Target, the exodeoxyribonuclease 7 small subunit from a Chloroflexota bacterium: MTEKTDSYEKKFELLEILVRKLEESSNIEESVKIFDEAIKLAKECHTLLQKSSLRIKQIEDDWNNIINNDE

Starting binder, a nanobody of 114 residues: QVQLVETGGGLVQPGGSLRLSCTASGFTGTITSWTWYRQAPGKQRELVAVIFPGVDITNYTDSVRGRFTISRDNTKNMVYLQMNSLKPEDTAVYYCNVNNQDSWGQGTQVTVSS

Backbone model:
């Protein structure tokens, strides 16, 4: 869990770098390449967030099942 | 699984140079980034340098810009960090990563001291 959060934050840091390089670019062909790379990294960040959300929901469901069984 | 092995650290005087190497054994797929991080005692791991091979872009944290150079050899799954004009504040354990995965090596110690 901590390592996944760490990986997300580090990938997001790299995405911020690419966005800054895109803002600095004055060549349209270079800009398209940077943008394409940034989109790929943004999708990776999105996937990590979805995995965390699904895992949190599984934990919530498991906890609710325990509580509802009135052990 | 990916195994990251960092080498090349050591003890050096201020103004000296070191060249770090990193091998990413077992990595499969397209390499989209190589990174170097460092962690001084009691501090969080911080980004030092990155190279994006697909767009041939490099970036450095401000404190090392102009002194450190990241480079790679994709045929050997290796990344390097040339460290020149070393300062005491560069003292840390240095870690590499490929595609910023959740796997880390043991790192290599760099100590810059008189």
């Amino acid at each position: 869990m901590t390592e996944k959060t760490d990986s997300y934050e580090k990938k997001f840091e790299l995405l911020e770098i690419l966005v800054r390089k895109l803002e600095e670019s004055s060549n349209i062909e270079e800009s398209v390449k940077i943008f394409d790379e940034a989109i790929k990294l943004a999708k990776e960040c999105h996937t990590l967030l979805q995995k965390s959300s699904l895992r949190i929901k599984q934990i919530e469901d498991d906890w609710n099942n325990i509580i509802n069984n009135d052990e | 699984q990916v195994q990251l092995v960092e080498t090349g650290g050591g003890l050096v005087q201020p103004g000296g140079s070191l060249r770090l190497s990193c091998t990413a054994s077992g990595f499969t797929g397209t390499i989209t980034s190589w990174t170097w991080y460092r962690q001084a005692p009691g501090k969080q791991r911080e980004l030092v340098a990155v190279i994006f091979p697909g767009v041939d872009i490099t970036n450095y944290t401000d404190s090392v810009r102009g002194r450190f150079t990241i480079s790679r050899d994709n045929t050997k799954n290796m990344v390097y960090l040339q460290m020149n004009s070393l300062k005491p504040e560069d003292t840390a354990v240095y870690y590499c990563n490929v595609n910023n995965q959740d796997s880390w090596g043991q790192g290599t110690q760099v100590t810059v001291s008189s």

Numbering runs sequentially along each chain, not by an antibody scheme. All structures and binding effects here come from modeling, and none has been tested experimentally.

The site is helical, with the target's hydrophobic Leu14, Ile17, Leu18 and Ile34 lying among lysines and glutamates. The binder's Thr35, Leu47, Val50 and Phe52 gather around Leu14. CDR2 extends toward the target's Lys21, Lys33 and Glu37, while CDR3 hydrogen-bonds to its Lys4, Ser7, Lys10 and Lys11.

The first variant pairs S33R in CDR1 with I57V in CDR2, and computed binding goes down. The binder's Ile57 originally packs against target Lys21 and Ile34. The variant docks differently, putting Val57 on target Leu22 and Glu23, and Arg33 in a salt bridge with target Asp36. The starting sequence remains the best design so far.

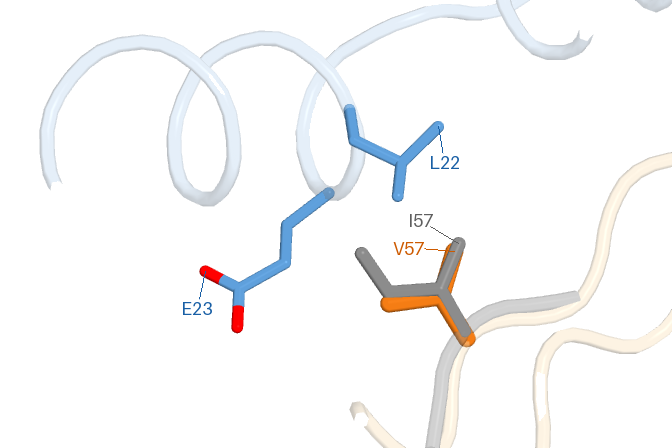
I57V near target Leu22 and Glu23, with the old binder overlaid on the new pose, the old side chain gray, the new one orange and the target blue. In every panel, a dashed line is a polar contact in that particular model; the discussion ignores those that don't recur across predictions.

F52Q with N100H gives a large predicted loss. The binder's Phe52 covers target Leu14 and Leu18, and its Asn100 hydrogen-bonds to target Ser7 and Lys10. With glutamine and histidine there, no reliable pose emerges. A polar amide probably covers leucines poorly, though either mutation could be responsible.

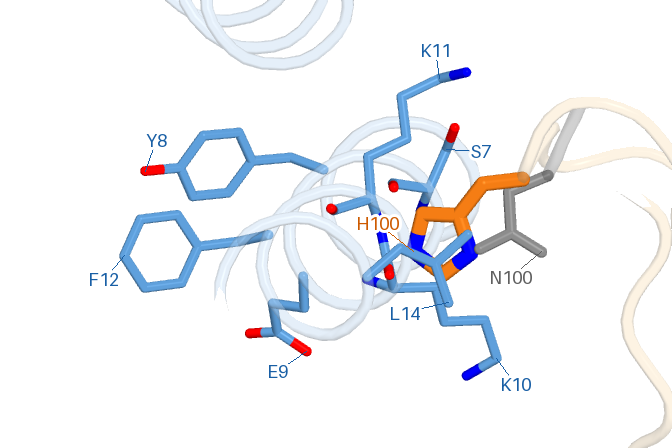
N100H, placed in the earlier pose, near target Ser7, Lys10, Lys11 and Leu14.

Q101S and D102H, both in CDR3, underperform badly in silico. The binder's Gln101 only grazes the target, but Asp102 hydrogen-bonds to target Lys4 and Ser7. The binder relocates, and neither new residue finds a lasting contact.

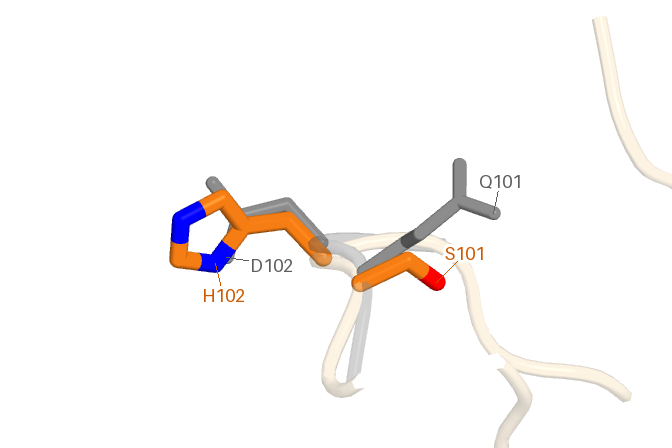
Q101S and D102H, with the old binder overlaid on the new pose.

With V50F and N59S, predicted affinity falls sharply. The binder's Val50 sits on target Leu14 and its Asn59 on Ile17 and Lys21, whereas the variant has no dependable placement. The ring may crowd Leu14, or serine may be too short to reach its partners.

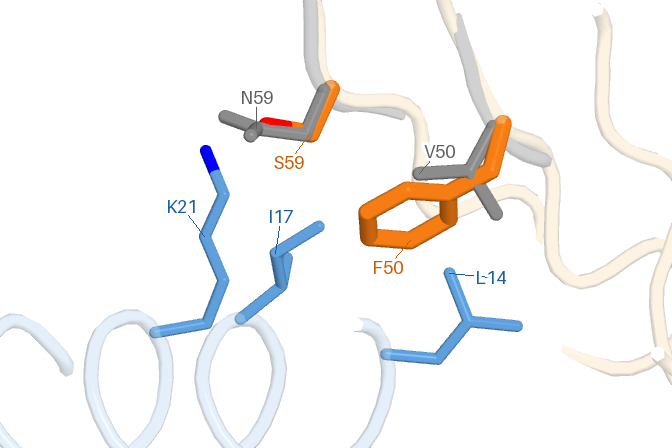
V50F and N59S, placed in the earlier pose, near target Leu14, Ile17 and Lys21.

S33F plus F52L comes out far behind in the prediction. One mutation adds bulk where serine just brushes target Leu14, and the other removes the ring over Leu14 and Leu18. No convincing complex forms, suggesting that hydrophobicity without the right shape is not enough.

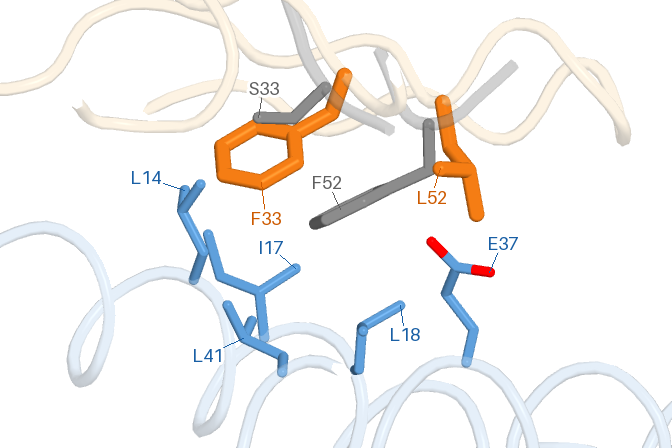
S33F and F52L, placed in the earlier pose, near target Leu14, Leu18 and Glu37.

Computed binding goes down steeply with N99D and N100F. The two asparagines tie CDR3 to target Ser7, Lys10 and Lys11, and the variant's pose is uncertain. Phenylalanine cannot hydrogen-bond through its side chain and may be too bulky here.

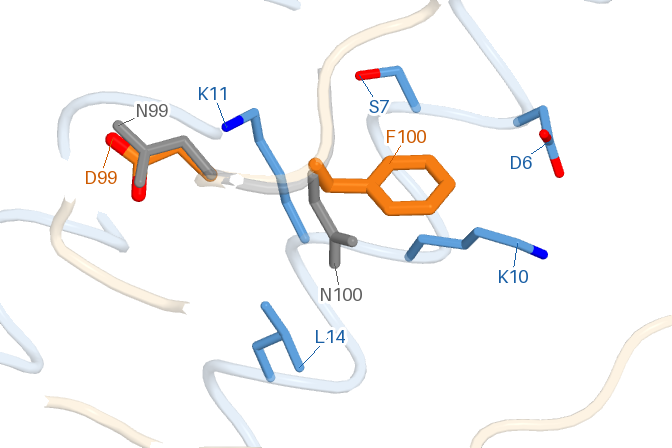
N99D and N100F near target Ser7, Lys10, Lys11 and Leu14.

Combining F52M and N99G produces a heavy predicted loss. The binder shifts, taking residue 52 from target Leu14 and Leu18 to Leu22, Ser31 and Phe35. Its Gly99 loses the backbone hydrogen bond to target Lys11. Both replacements are more flexible, which may loosen the original fit.

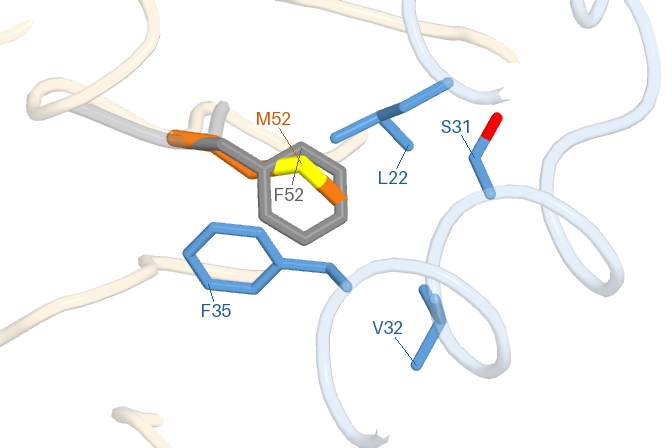
F52M near target Leu22, Ser31 and Phe35, with the old binder overlaid on the new pose.

The variant carrying T58Y and D102W strongly underperforms in silico. The binder's Thr58 is marginal, just reaching target Lys21, but Asp102 provides hydrogen bonds to target Lys4 and Ser7. In the altered pose, neither aromatic residue engages the target consistently.

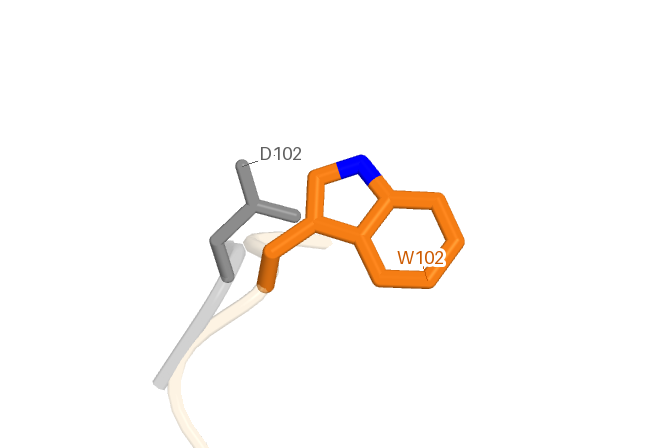
D102W, with the old binder overlaid on the new pose.

Predicted affinity falls a long way with F52Y and I57Y. Both positions leave the surface around target Leu14, Leu18 and Ile34, and the tyrosines settle around target Phe35. The original site may lack room for the added hydroxyl at 52 or the ring at 57.

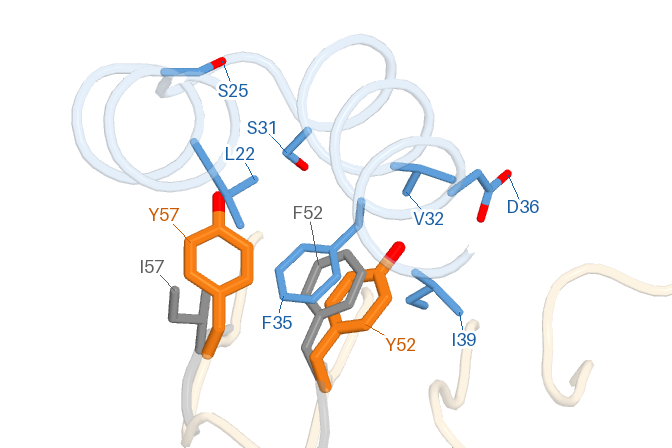
F52Y and I57Y near target Leu22, Phe35 and Ile39, with the old binder overlaid on the new pose.

T32N with D102K comes out behind in the prediction. The binder moves, and residue 32 goes from grazing target Glu37 and Glu44 to packing on Phe35. Its Lys102 makes no stable contact, and a positive charge plausibly sits poorly near target Lys4. The starting sequence is still the best design so far.

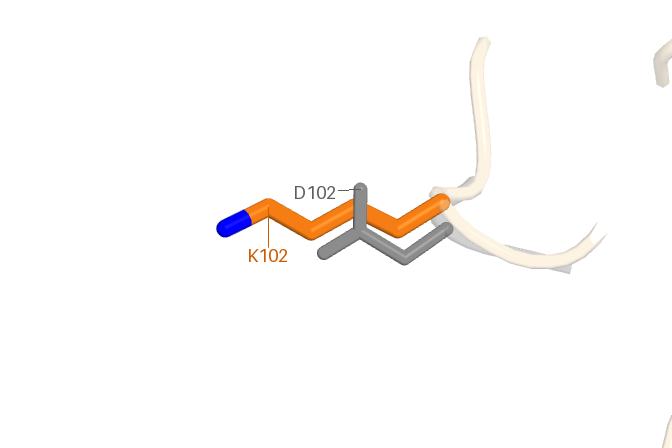
D102K, with the old binder overlaid on the new pose.

G54I and N59E in CDR2 yield a predicted gain. Where glycine has no lasting contact, the binder's Ile54 packs against target Glu37. Its Glu59 keeps the packing on target Ile17 and Lys21 and adds salt bridges to Arg20 and Lys21, an acid matched to a basic patch. Either mutation may contribute, and both are carried forward.

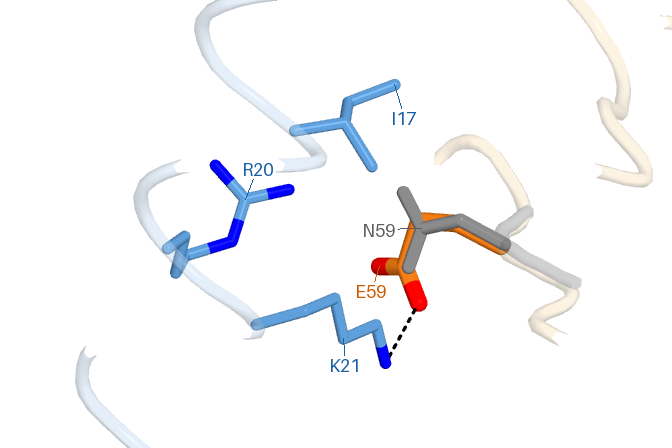
N59E near target Ile17, Arg20 and Lys21.

Adding T32R and N100S, computed binding goes up again. The binder's Arg32 forms a salt bridge with target Glu37, which threonine hardly reaches, and packs against target Lys40 despite their like charges. Its Ser100 gives up asparagine's hydrogen bond to target Lys10, keeps a backbone bond to Lys11 and gains one to Ser7. This becomes the best design so far.

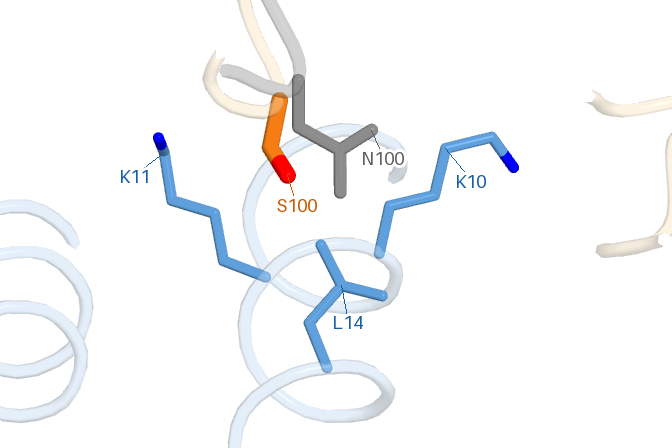
N100S near target Lys10, Lys11 and Leu14.

S33D with I54V leaves predicted affinity about level. The binder's Asp33 packs on target Leu14 more fully than serine does, and Val54 still meets target Glu37. Elsewhere, contacts gained and lost, mostly in CDR3, may cancel. Neither mutation is kept.

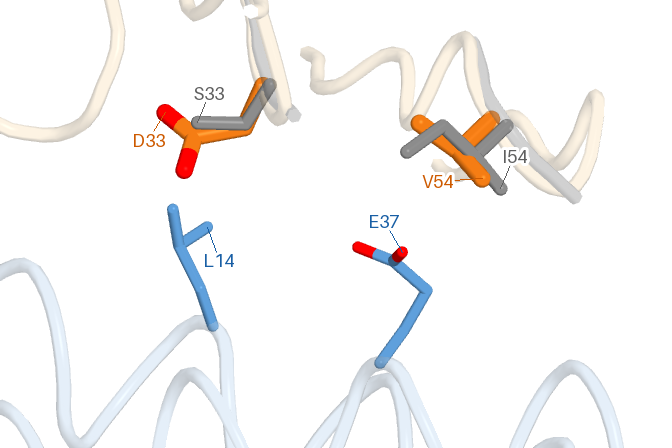
S33D and I54V near target Leu14 and Glu37.

A large predicted loss follows F52T and E59H. The binder's Phe52 now spans target Leu14, Ile17 and Leu18, but threonine scarcely reaches the leucines. Its His59 retains target Ile17 and loses both salt bridges, while Thr35 and Leu47 also let go of target Leu14. Hydrophobic cover and charge pairing disappear together, so their effects cannot be separated.

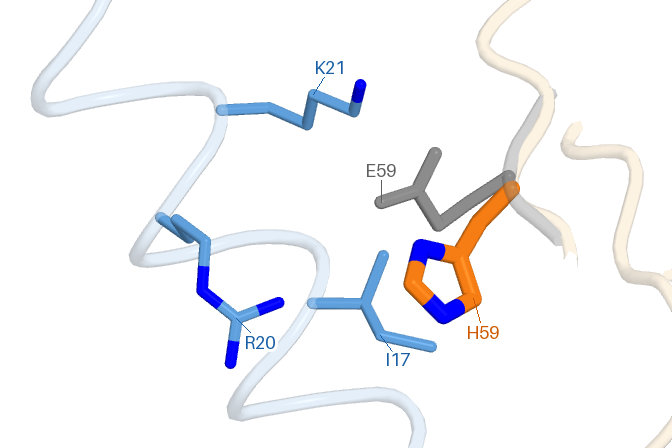
E59H near target Ile17, Arg20 and Lys21.

I54V with D102E makes no clear difference in silico. Valine again preserves the packing on target Glu37. The binder's Glu102 drops aspartate's hydrogen bond to target Ser7 and only skims the surface, hinting that this bond is dispensable here. The best design so far is unchanged.

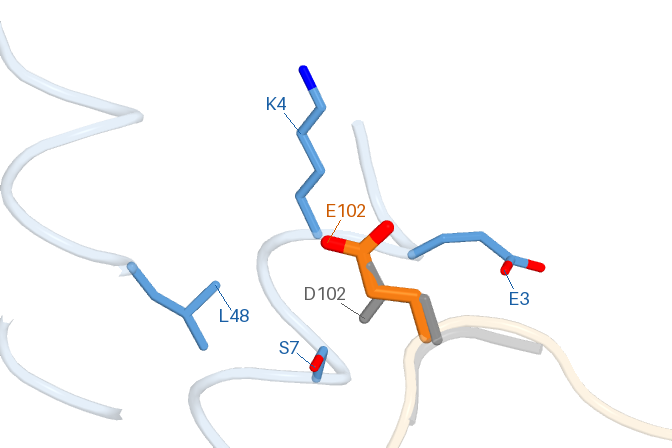
D102E near target Glu3, Lys4, Ser7 and Leu48.

For F52M with S100R, computed binding goes down markedly, and no trustworthy pose is found. The binder loses its ring over target Leu14, Ile17 and Leu18. Arginine also replaces a small residue bonded to target Ser7 and Lys11, bringing bulk and a probably unfavorable positive charge toward the lysines.

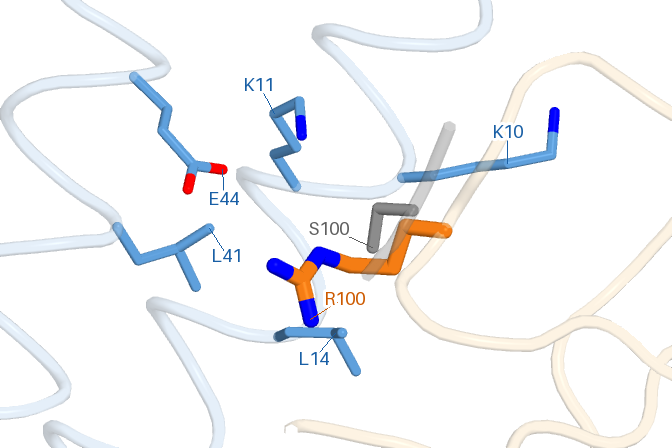
S100R near target Lys10, Lys11 and Leu14.

S100I together with D102L outperforms the best design so far in silico. The binder's Ile100 trades backbone hydrogen bonds for packing on target Lys10, Lys11 and Leu14. Its Leu102 trades the bond to target Ser7 for packing on Lys4. Lysine has a long hydrocarbon stem, which may explain why aliphatic residues suit this charged stretch. Both mutations are kept.

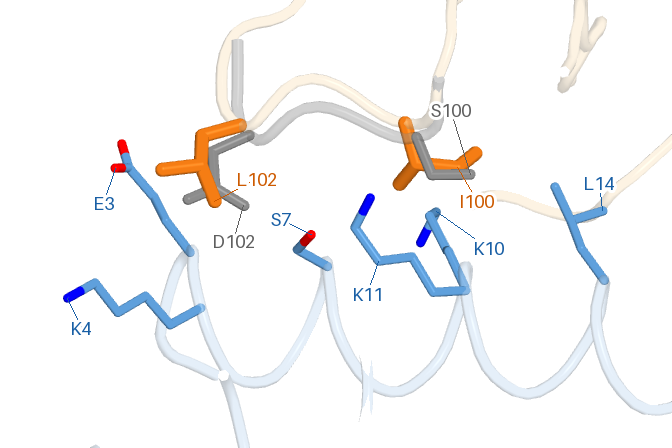
S100I and D102L near target Lys4, Lys10, Lys11 and Leu14.

E59N and I100N restore two starting residues, and predicted affinity falls steeply. The salt bridge to target Lys21 and the packing on Lys10, Lys11 and Leu14 vanish as the binder moves, with its Asn59 hydrogen-bonding to target Ser25, Asn27 and Ser31. The starting design holds the site with these same asparagines, so their effect apparently depends on the surrounding sequence.

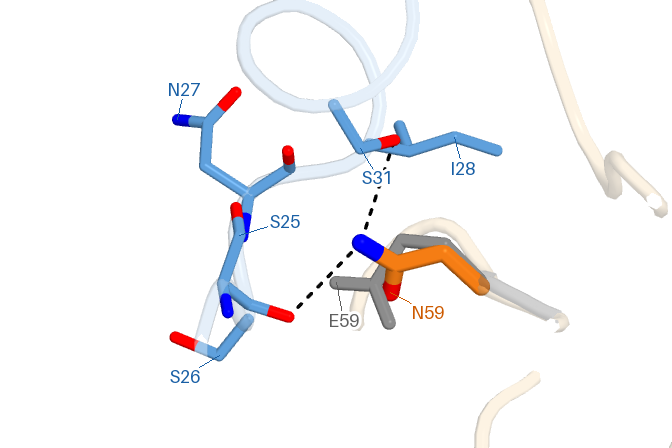
E59N near target Ser25, Asn27 and Ser31, with the old binder overlaid on the new pose.

N99D with I100E comes out behind in the prediction. The binder's Asp99 keeps the backbone hydrogen bond to target Lys11. Its Glu100 still packs on target Lys11 and Leu14 and gains a backbone bond to Ser7, but loses Lys10. Neither acid forms a salt bridge, so the charges may pay for leaving water without compensation. The pair is not kept.

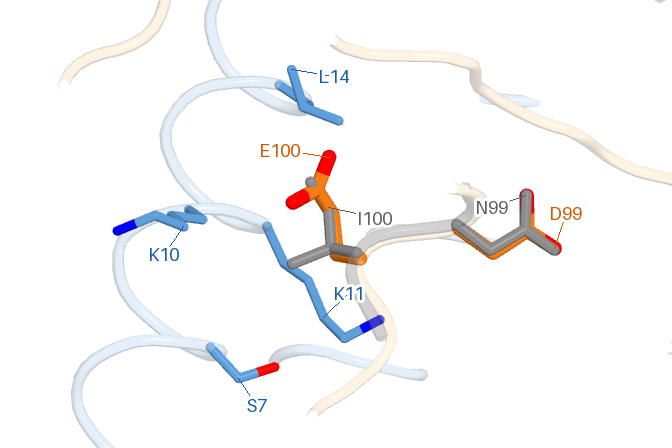
N99D and I100E near target Ser7, Lys10, Lys11 and Leu14.

The best design overall carries T32R, G54I, N59E, N100I and D102L. It has a confidently modeled interface and comes out far ahead of the start in the prediction.

Final binder: QVQLVETGGGLVQPGGSLRLSCTASGFTGTIRSWTWYRQAPGKQRELVAVIFPIVDITEYTDSVRGRFTISRDNTKNMVYLQMNSLKPEDTAVYYCNVNIQLSWGQGTQVTVSS

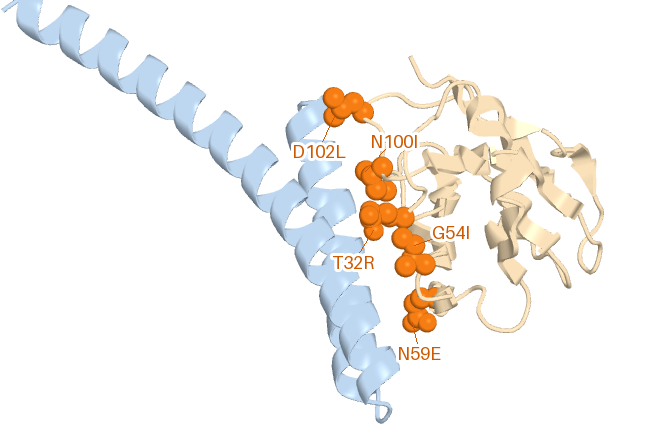
The final complex, with the target pale blue, the binder pale orange and the mutated side chains as orange spheres.

The predictions favor a hydrophobic center, with the binder's Phe52 over target Leu14, Ile17 and Leu18, its Thr35 and Val50 on Leu14, and its Val55 and Ile57 on Ile34. Around this, they favor an acid at binder position 59 facing target Lys21, arginine at 32 facing target Glu37, and isoleucine or valine at 54. Along the target's Lys4, Lys10 and Lys11, they favor aliphatic residues at binder positions 100 and 102, supported by the Asn99 backbone bond and framework Tyr37 and Trp104.

Every variant that replaces the binder's Phe52 shows a large predicted loss. Aromatic or basic residues at 100 or 102 also accompany predicted losses, as do acids placed together at 99 and 100. Since all mutations come in pairs, these preferences are inferences, and the one for Phe52 has the most consistent support.